# Shaping a nanobody against DinB

The target was the damage-inducible protein DinB from Bacillales, or possibly one domain of it. Its binding site spanned helices and adjoining loops, mixing acidic side chains with aromatic and aliphatic ones.

Target sequence: MESLFVYNWQVRDEWFKVCGELSEQQLRQERIGGVGSILNTFFHIVDVESSWIREIEGLEDLEPSLEAHMTLDDVKALSDQYRVTLKEILLQSTAKNEDRIVKVSWQEESYSYGEVLRHVIAHEIHHIGQLSVWAKEIGIERVSANFIGRGLSC

Starting nanobody (VHH): QVQLQESGGGLVQSGGSLRLSCAASRNTSSLSIDGWYRQAPGNQRELVASISKSGSTYYVDSVKGRFTISRDIAENTVYLQMNSLNPEDTAVYYCKGNQTRKHQYNSYWGKGTQVTVSS

Modelled complex:
């Protein structure tokens, strides 16, 4: 299984913990440079990851909605719930799958398996960078971006 | 291009009521108008109320019990009923919509409508 998914999950869970100290207003505050609020950014990360990785196996997209009453804990629960299936899918992947074509059910284009994996990895890292900027603006401690030192070599 | 248009703002005395509405220039199934925000002079734009596609709602503490967000699905229009207004509610009120295509997120803001509550 690609170690960058494990890195992303560790970093995401650390950000859930750090942001768990924020008020509902802070989590819902509209912010510049991303996809709205901190809360919506977590939801967007979780939704995008699930949709793309499920397409690898031709599974139906779950199409979650961020309901207005949902809290950060609710989004964390969604993250944990979805990860069970996604881990199984990613554990069964092999290097010779890299060139396999994945049909994307929501558009006409198709992509290689390897391209889908890297898209999902990169997409989350991009949005985590936005959380780091907002954390500094709010004055809360930022999660380390280091891959080095997490015990995830190859 | 999607444009959002607020209406219903104006000047009202303390204790009065106003009803804001927000409509989109295009009515597409991917567009969801889901919230009202306000910005008073010198402040950041803050959430006032939100409504999901399923109809679940959220209100900030300062407006609970006084404001009601609602949706007319057929007209793709979102309303904010504002009762028991006080001078601290004076702000420019904006609606926000989101257009979601799988894994793409676009947000749209209205131009704003002024609400002024006199003492």
């Amino acid at each position: 299984m690609e170690s960058l998914f494990v890195y992303n999950w560790q970093v995401r869970d650390e950000w859930f913990k750090v942001c768990g100290e924020l008020s509902e207003q802070q989590l819902r505050q509209e912010r510049i440079g991303g996809v709205g609020s901190i809360l919506n950014t977590f939801f967007h990360i979780v939704d995008v990851e699930s949709s793309w990785i499920r397409e690898i196996e031709g599974l139906e997209d779950l199409e979650p909605s961020l309901e207005a009453h949902m809290t950060l804990d609710d989004v964390k629960a969604l993250s944990d719930q979805y990860r069970v299936t996604l881990k199984e899918i990613l554990l069964q992947s092999t290097a010779k799958n890299e060139d396999r074509i994945v049909k994307v059910s929501w558009q006409e284009e198709s992509y290689s398996y390897g391209e889908v994996l890297r898209h999902v990895i990169a997409h989350e890292i991009h949005h985590i960078g936005q959380l780091s900027v907002w954390a500094k603006e709010i004055g809360i401690e930022r999660v380390s971006a280091n891959f080095i030192g997490r015990g995830l070599s190859c | 291009q999607v444009q959002l248009q607020e209406s219903g703002g104006g000047l009202v005395q303390s204790g009065g009521s106003l009803r804001l509405s927000c409509a989109a220039s295009r009515n597409t199934s991917s567009l969801s108008i889901d919230g009202w925000y306000r910005q008073a002079p010198g402040n950041q734009r803050e959430l006032v109320a939100s409504i999901s596609k399923s109809g679940s709602t959220y209100y900030v503490d300062s407006v609970k019990g006084r404001f009601t967000i609602s949706r007319d699905i057929a007209e793709n229009t979102v309303y904010l009923q504002m009762n028991s207004l006080n001078p601290e509610d004076t702000a420019v009120y904006y609606c926000k919509g989101n257009q979601t295509r799988k894994h793409q997120y676009n947000s749209y803001w209205g131009k704003g409508t002024q609400v002024t509550v006199s003492s």

All structures and outcomes here were computed, so they are plausible predictions that no experiment has checked. Residues are numbered sequentially along each chain, without an antibody numbering scheme.

Initially, the nanobody's framework met target R28, Q29 and E30, its CDR2 loop lay against target E67 and A68, and its CDR3 reached target V35, W52, D61 and W106. Each variant was built on the template, meaning the best design so far, and compared with it.

## CDR2 and the CDR3 tyrosine

The first variant combined T57->F + Y105->F. Binder T57 had grazed target A68 and H69, while Y105 rested on target V35. The pair was predicted to diminish binding. No reliable pose emerged, so the cost of losing the tyrosine hydroxyl could not be separated from that of enlarging position 57.

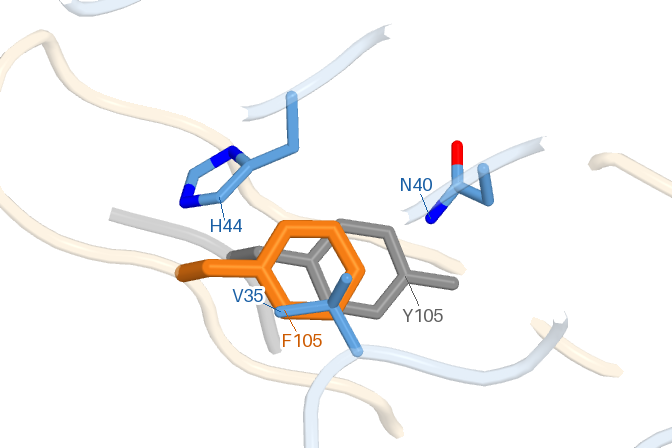
Y105->F beside target V35, N40 and H44, with the old side chain gray, the new one orange and target residues blue. Dashes in these pictures mark polar contacts in a single prediction; the text counts only contacts that most of the models share.

Next came S50->W + S56->Y. Binder S50 had only brushed target A68, whereas S56 hydrogen-bonded to target E67 and the A68 backbone. This variant was far inferior by the score and could not be placed with confidence. Two large rings may have crowded a space suited to serines.

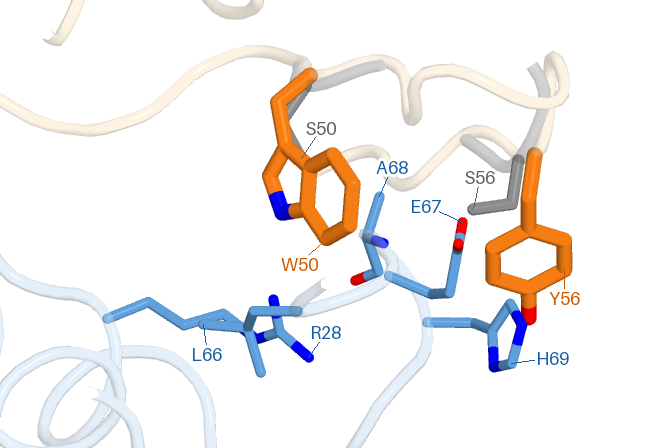
S50->W + S56->Y laid onto the template's pose, near target R28, L66, E67, A68 and H69.

S54->A + Y105->W replaced a serine that hydrogen-bonded to target E67 and the tyrosine lying on target V35. It was predicted to be very damaging, and its pose was uncertain. Alanine has no hydroxyl to offer and tryptophan needs more room than tyrosine, so either could have contributed.

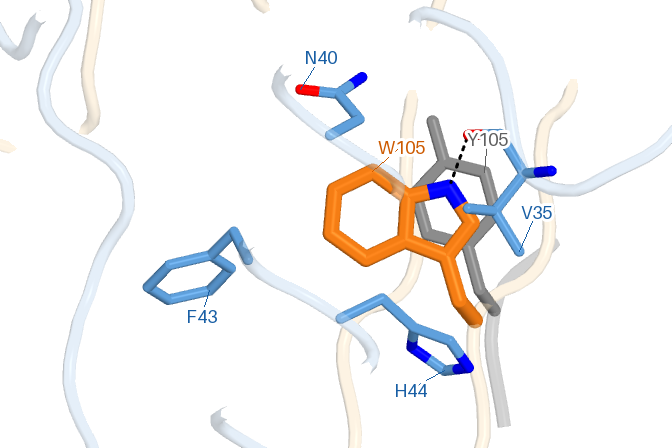
Y105->W near target V35, N40, F43 and H44.

In S56->H + Y58->K, the outgoing serine had bonded to target E67 and A68, and the tyrosine had lain against target R28 and A68. Predicted binding fell sharply. There was no dependable pose to inspect, but lysine may have sacrificed ring packing while bringing a positive charge near the target arginine.

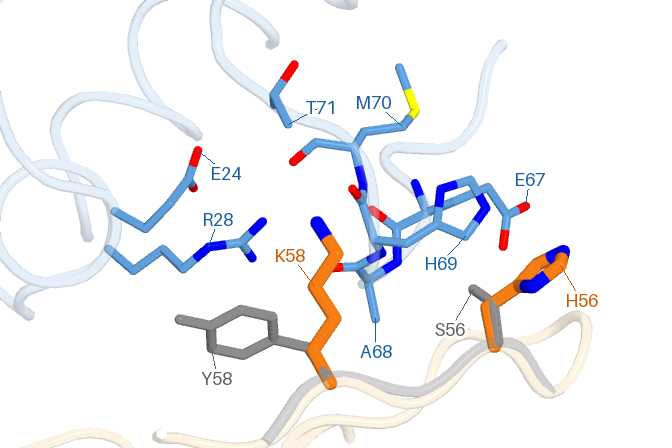
S56->H + Y58->K laid onto the template's pose, with target residues including E24, R28, E67 and A68.

Y105->W was then made alone, again at the contact with target V35. It was far inferior by the score, and the starting design remained the template. Although the pose was unresolved, this showed that tryptophan was enough to cause a large predicted loss, perhaps because its double ring did not fit.

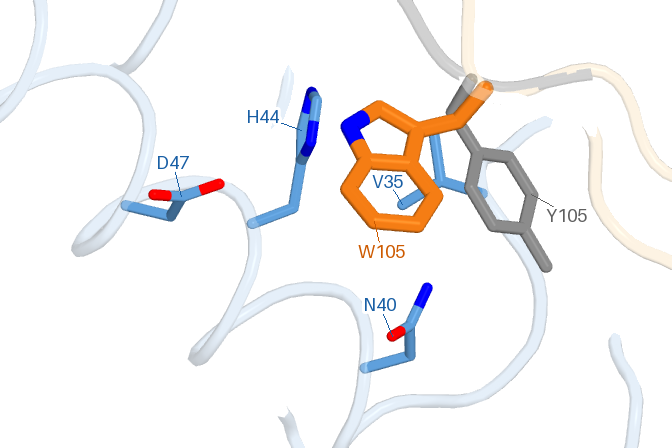
Y105->W laid onto the template's pose, near target V35, N40, H44 and D47.

## CDR3 beside target D61 and W106

The following variant was K102->H + N106->D. Binder K102 had formed salt bridges with target D61 and E63 and leaned on target W106; binder N106 had no stable partner. The pair was predicted to boost binding greatly and became the template. H102 kept the tryptophan contact without the salt bridges, and binder S56 shifted its hydrogen bonds to target H69. A histidine ring may have suited the neighboring indole, though this variant alone could not apportion credit.

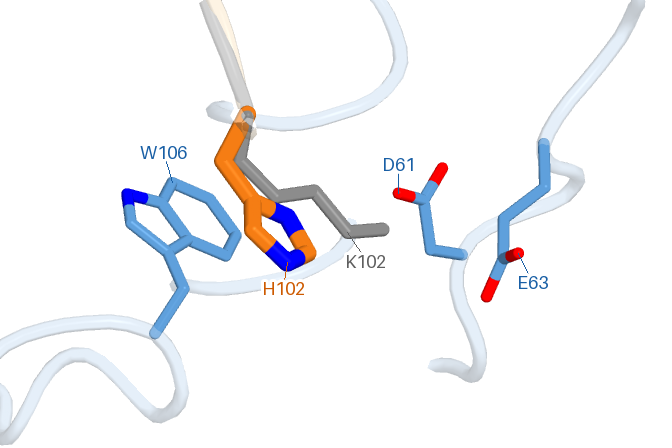
K102->H beside target D61, E63 and W106.

H102->K reversed one of those mutations, removing the histidine from target W106 while keeping binder D106. The reversal was predicted to be highly damaging, even though lysine touched target S51 and W106 and regained the D61 salt bridge. Histidine thus appeared important in this background, and an extra charge pair was no guarantee of improvement.

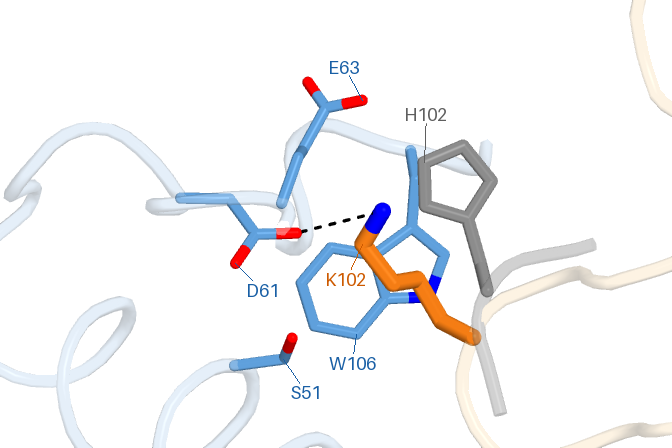
H102->K among target S51, D61, E63 and W106.

D34->I + H102->K repeated that exchange at target W106 and added a mutation in CDR1, where D34 had no consistent target contact. The variant was superior by the score and was carried forward. K102 again met target D61 and W106. I34 made no steady contact itself, but binder I33 now lay against target L66 and A68, and binder S56 bonded to target E67 again.

Only D34->I distinguished this variant from the preceding one, so it earned the credit. Replacing a charge with a hydrophobic side chain may have settled the nanobody's own loops.

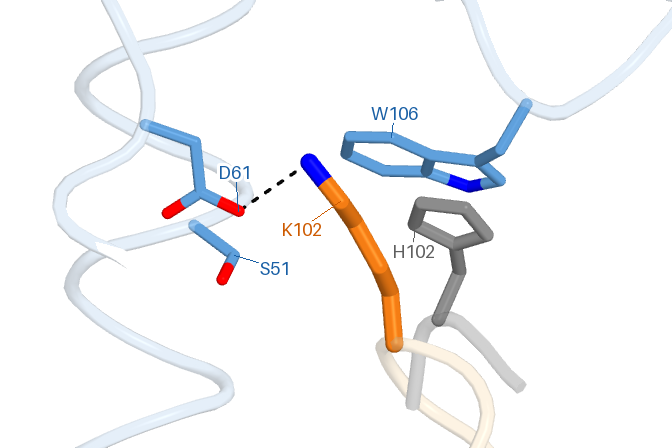
H102->K with target S51, D61 and W106.

## Around the target loop from L66 to H69

S54->N + S56->W altered two hydrogen-bond partners of target E67, the second also bonded to the target A68 backbone. The pair was predicted to be tolerated, with no clear gain, and the template stayed. N54 bonded to E67 through both side chain and backbone, while W56 lay across target E67 and H69. These contacts may have offset the lost serine bonds, suggesting that position 56 could hold a ring in the right company.

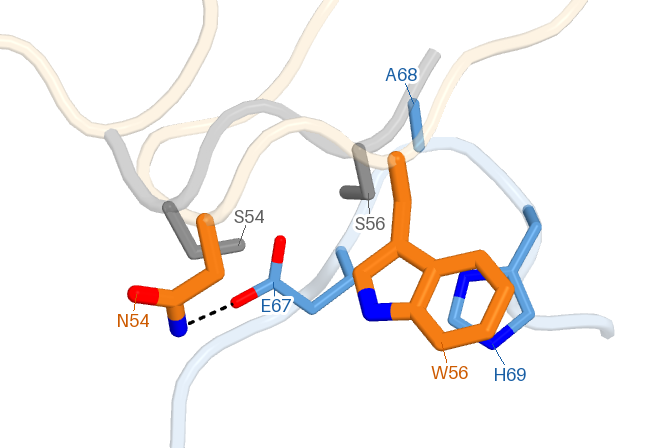
S54->N + S56->W against target E67, A68 and H69.

Before I33->D + Q104->I, binder I33 had nestled against target L66 and A68, and Q104 had skimmed target H44. The mutations were predicted to diminish binding. I104 remained a marginal contact, but D33 lost its hold on the target. The likelier cause was a carboxylate replacing hydrocarbon beside a nonpolar patch.

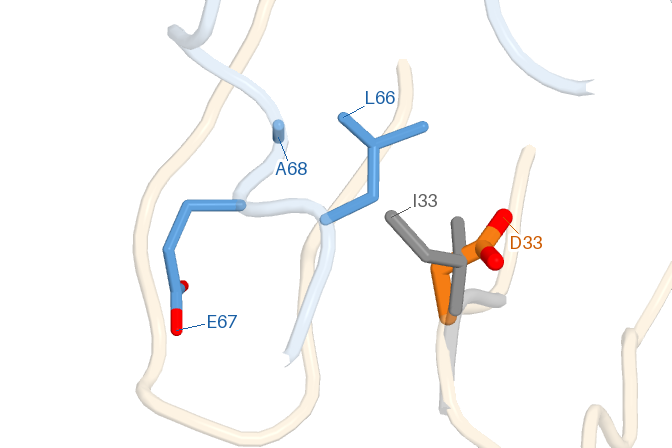
I33->D near target L66, E67 and A68.

S32->Y + S50->A changed serines that lightly touched target L66 and A68, respectively. By the score, the result was inferior. Both new residues stayed peripheral, while binder H103 gained contact with target S51 and lost a hydrogen bond to target W106. That indirect shift might have mattered, but neither mutation could be singled out.

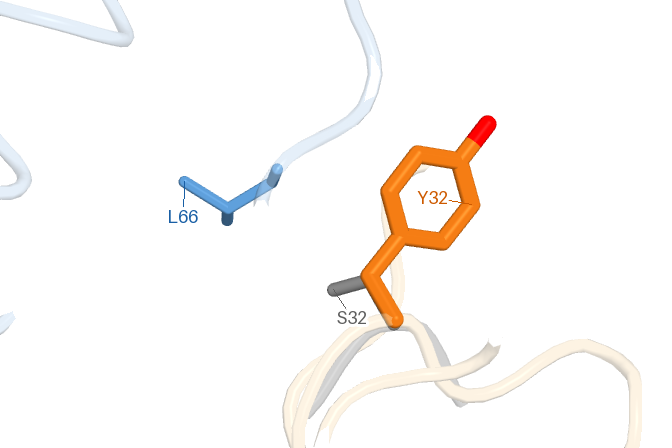
S32->Y beside target L66.

S32->N changed only the serine at the edge of target L66. Predicted binding was essentially unchanged, and the mutation was not kept. Asparagine made the same glancing contact, as might be expected of one small polar residue replacing another at the rim.

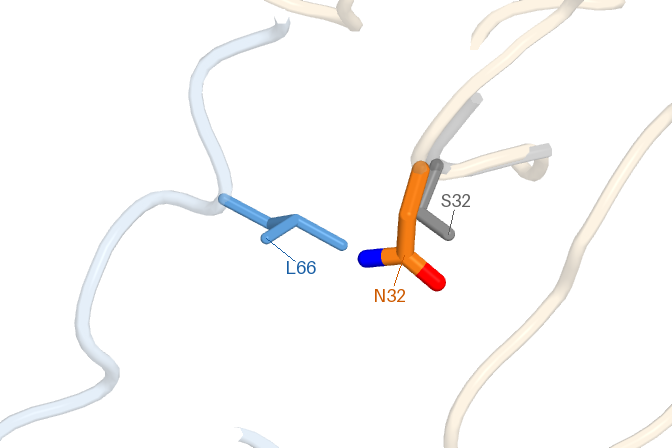
S32->N beside target L66.

## CDR3 between target N40 and L66

N98->I replaced a CDR3 asparagine that had no lasting contact with the target. It was predicted to be advantageous and entered the template. I98 only brushed target N40 and L66, but other binder residues gained contacts: Y105 hydrogen-bonded to target N40, S52 pressed on target A68, and K102 on target D61. Some packing by binder I33 and S56 was lost. The benefit probably came from how isoleucine positioned its neighbors.

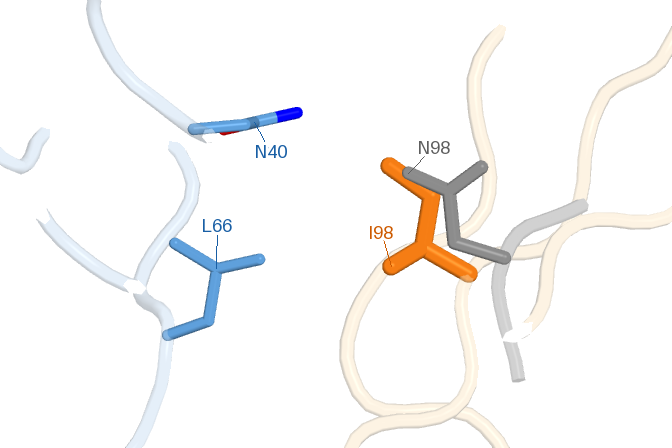
N98->I with target N40 and L66.

S32->D + T100->V involved two fringe residues, S32 near target L66 and T100 near target F43 and L66. The variant was level with the template by the score and was set aside. D32 sat more closely against L66, and V100 added a faint contact with target D47, apparently too little to matter.

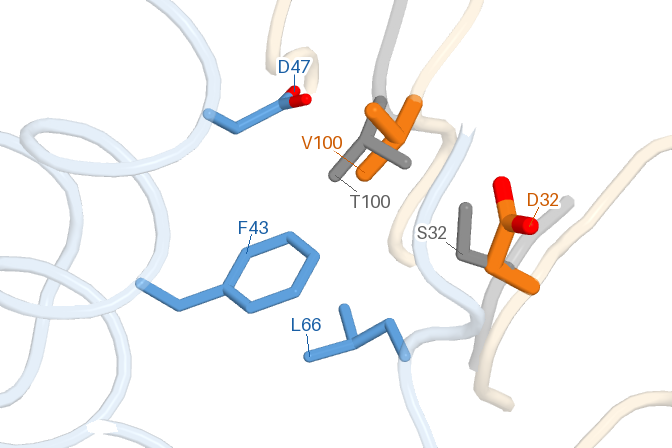
S32->D + T100->V near target F43, D47 and L66.

## Along CDR2 and CDR1

S52->T added a methyl group to a binder serine that hydrogen-bonded to target E67 and fitted against E67 and A68. This was predicted to diminish binding severely. Threonine kept the packing but lost the hydrogen bond, and binder Y105 lost contact with target H44. The branched side chain may have turned its hydroxyl away from the glutamate, making a conservative substitution costly.

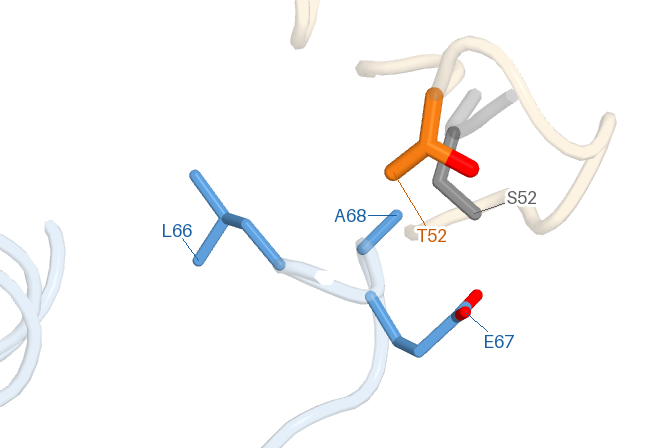
S52->T against target L66, E67 and A68.

T28->I changed a CDR1 residue with no regular target partner. It was predicted to be neutral and was not adopted. Isoleucine found no partner either, which probably explained the indifference.

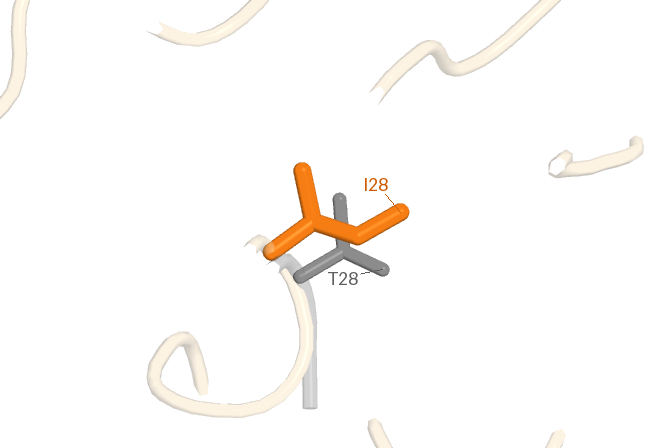
T28->I, with no target residue close enough to draw.

S32->D + I34->D placed aspartates at one position that grazed target L66 and another without steady target contact. The combination was predicted to be damaging. Neither aspartate engaged the target, and binder I33 and S52 lost their packing on target L66 and A68, respectively. Binder H103 traded its hydrogen bond to target W106 for one to target W52. Because D32 had been tolerated alongside V100, restoring the charge at position 34 was the likelier cause.

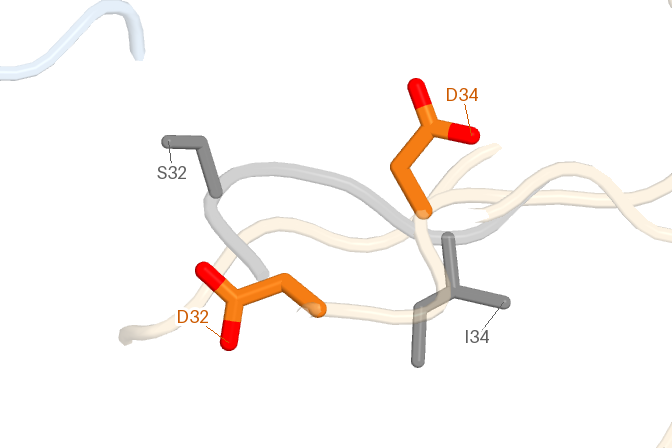
S32->D + I34->D, with the template laid onto the new pose and no target residue close enough to draw.

## The interface as a whole

The best design carried D34->I + N98->I + N106->D. It was far superior to the start by the score, with a confidently modelled interface. The separate contribution of N106->D remained unclear.

Final nanobody: QVQLQESGGGLVQSGGSLRLSCAASRNTSSLSIIGWYRQAPGNQRELVASISKSGSTYYVDSVKGRFTISRDIAENTVYLQMNSLNPEDTAVYYCKGIQTRKHQYDSYWGKGTQVTVSS

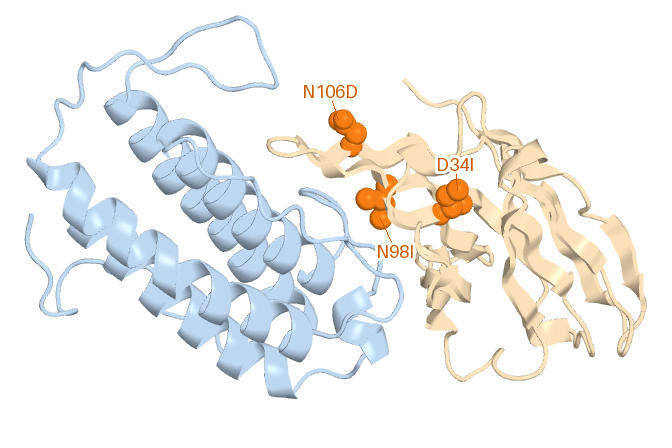
The final complex, with the target pale blue, the binder pale orange and side chains that differ from the start as orange spheres.

The predictions favored a binder that offered target E67 hydrogen bonds from CDR2, especially from serine at 52. Serines also served at 54 and 56, where an asparagine and tryptophan pair did about as well. Binder I33 supplied a hydrophobic partner for target L66, and binder Y105 combined packing and hydrogen bonding around target V35, N40 and H44. Binder H103 met target W52 and W106, with histidine or, alongside I34, lysine at 102. Binder Y37, R45, L47, Y58, K96 and W109 covered target R28 to E30, though none was tested alone.

Behind these contacts, the predictions preferred isoleucine at binder positions 34 and 98, despite little direct contact with the target. They disfavored threonine at 52 and tryptophan at 105 and, on evidence from combined mutations, aspartate at 33 or 34, paired large rings at 50 and 56, and histidine at 56 with lysine at 58.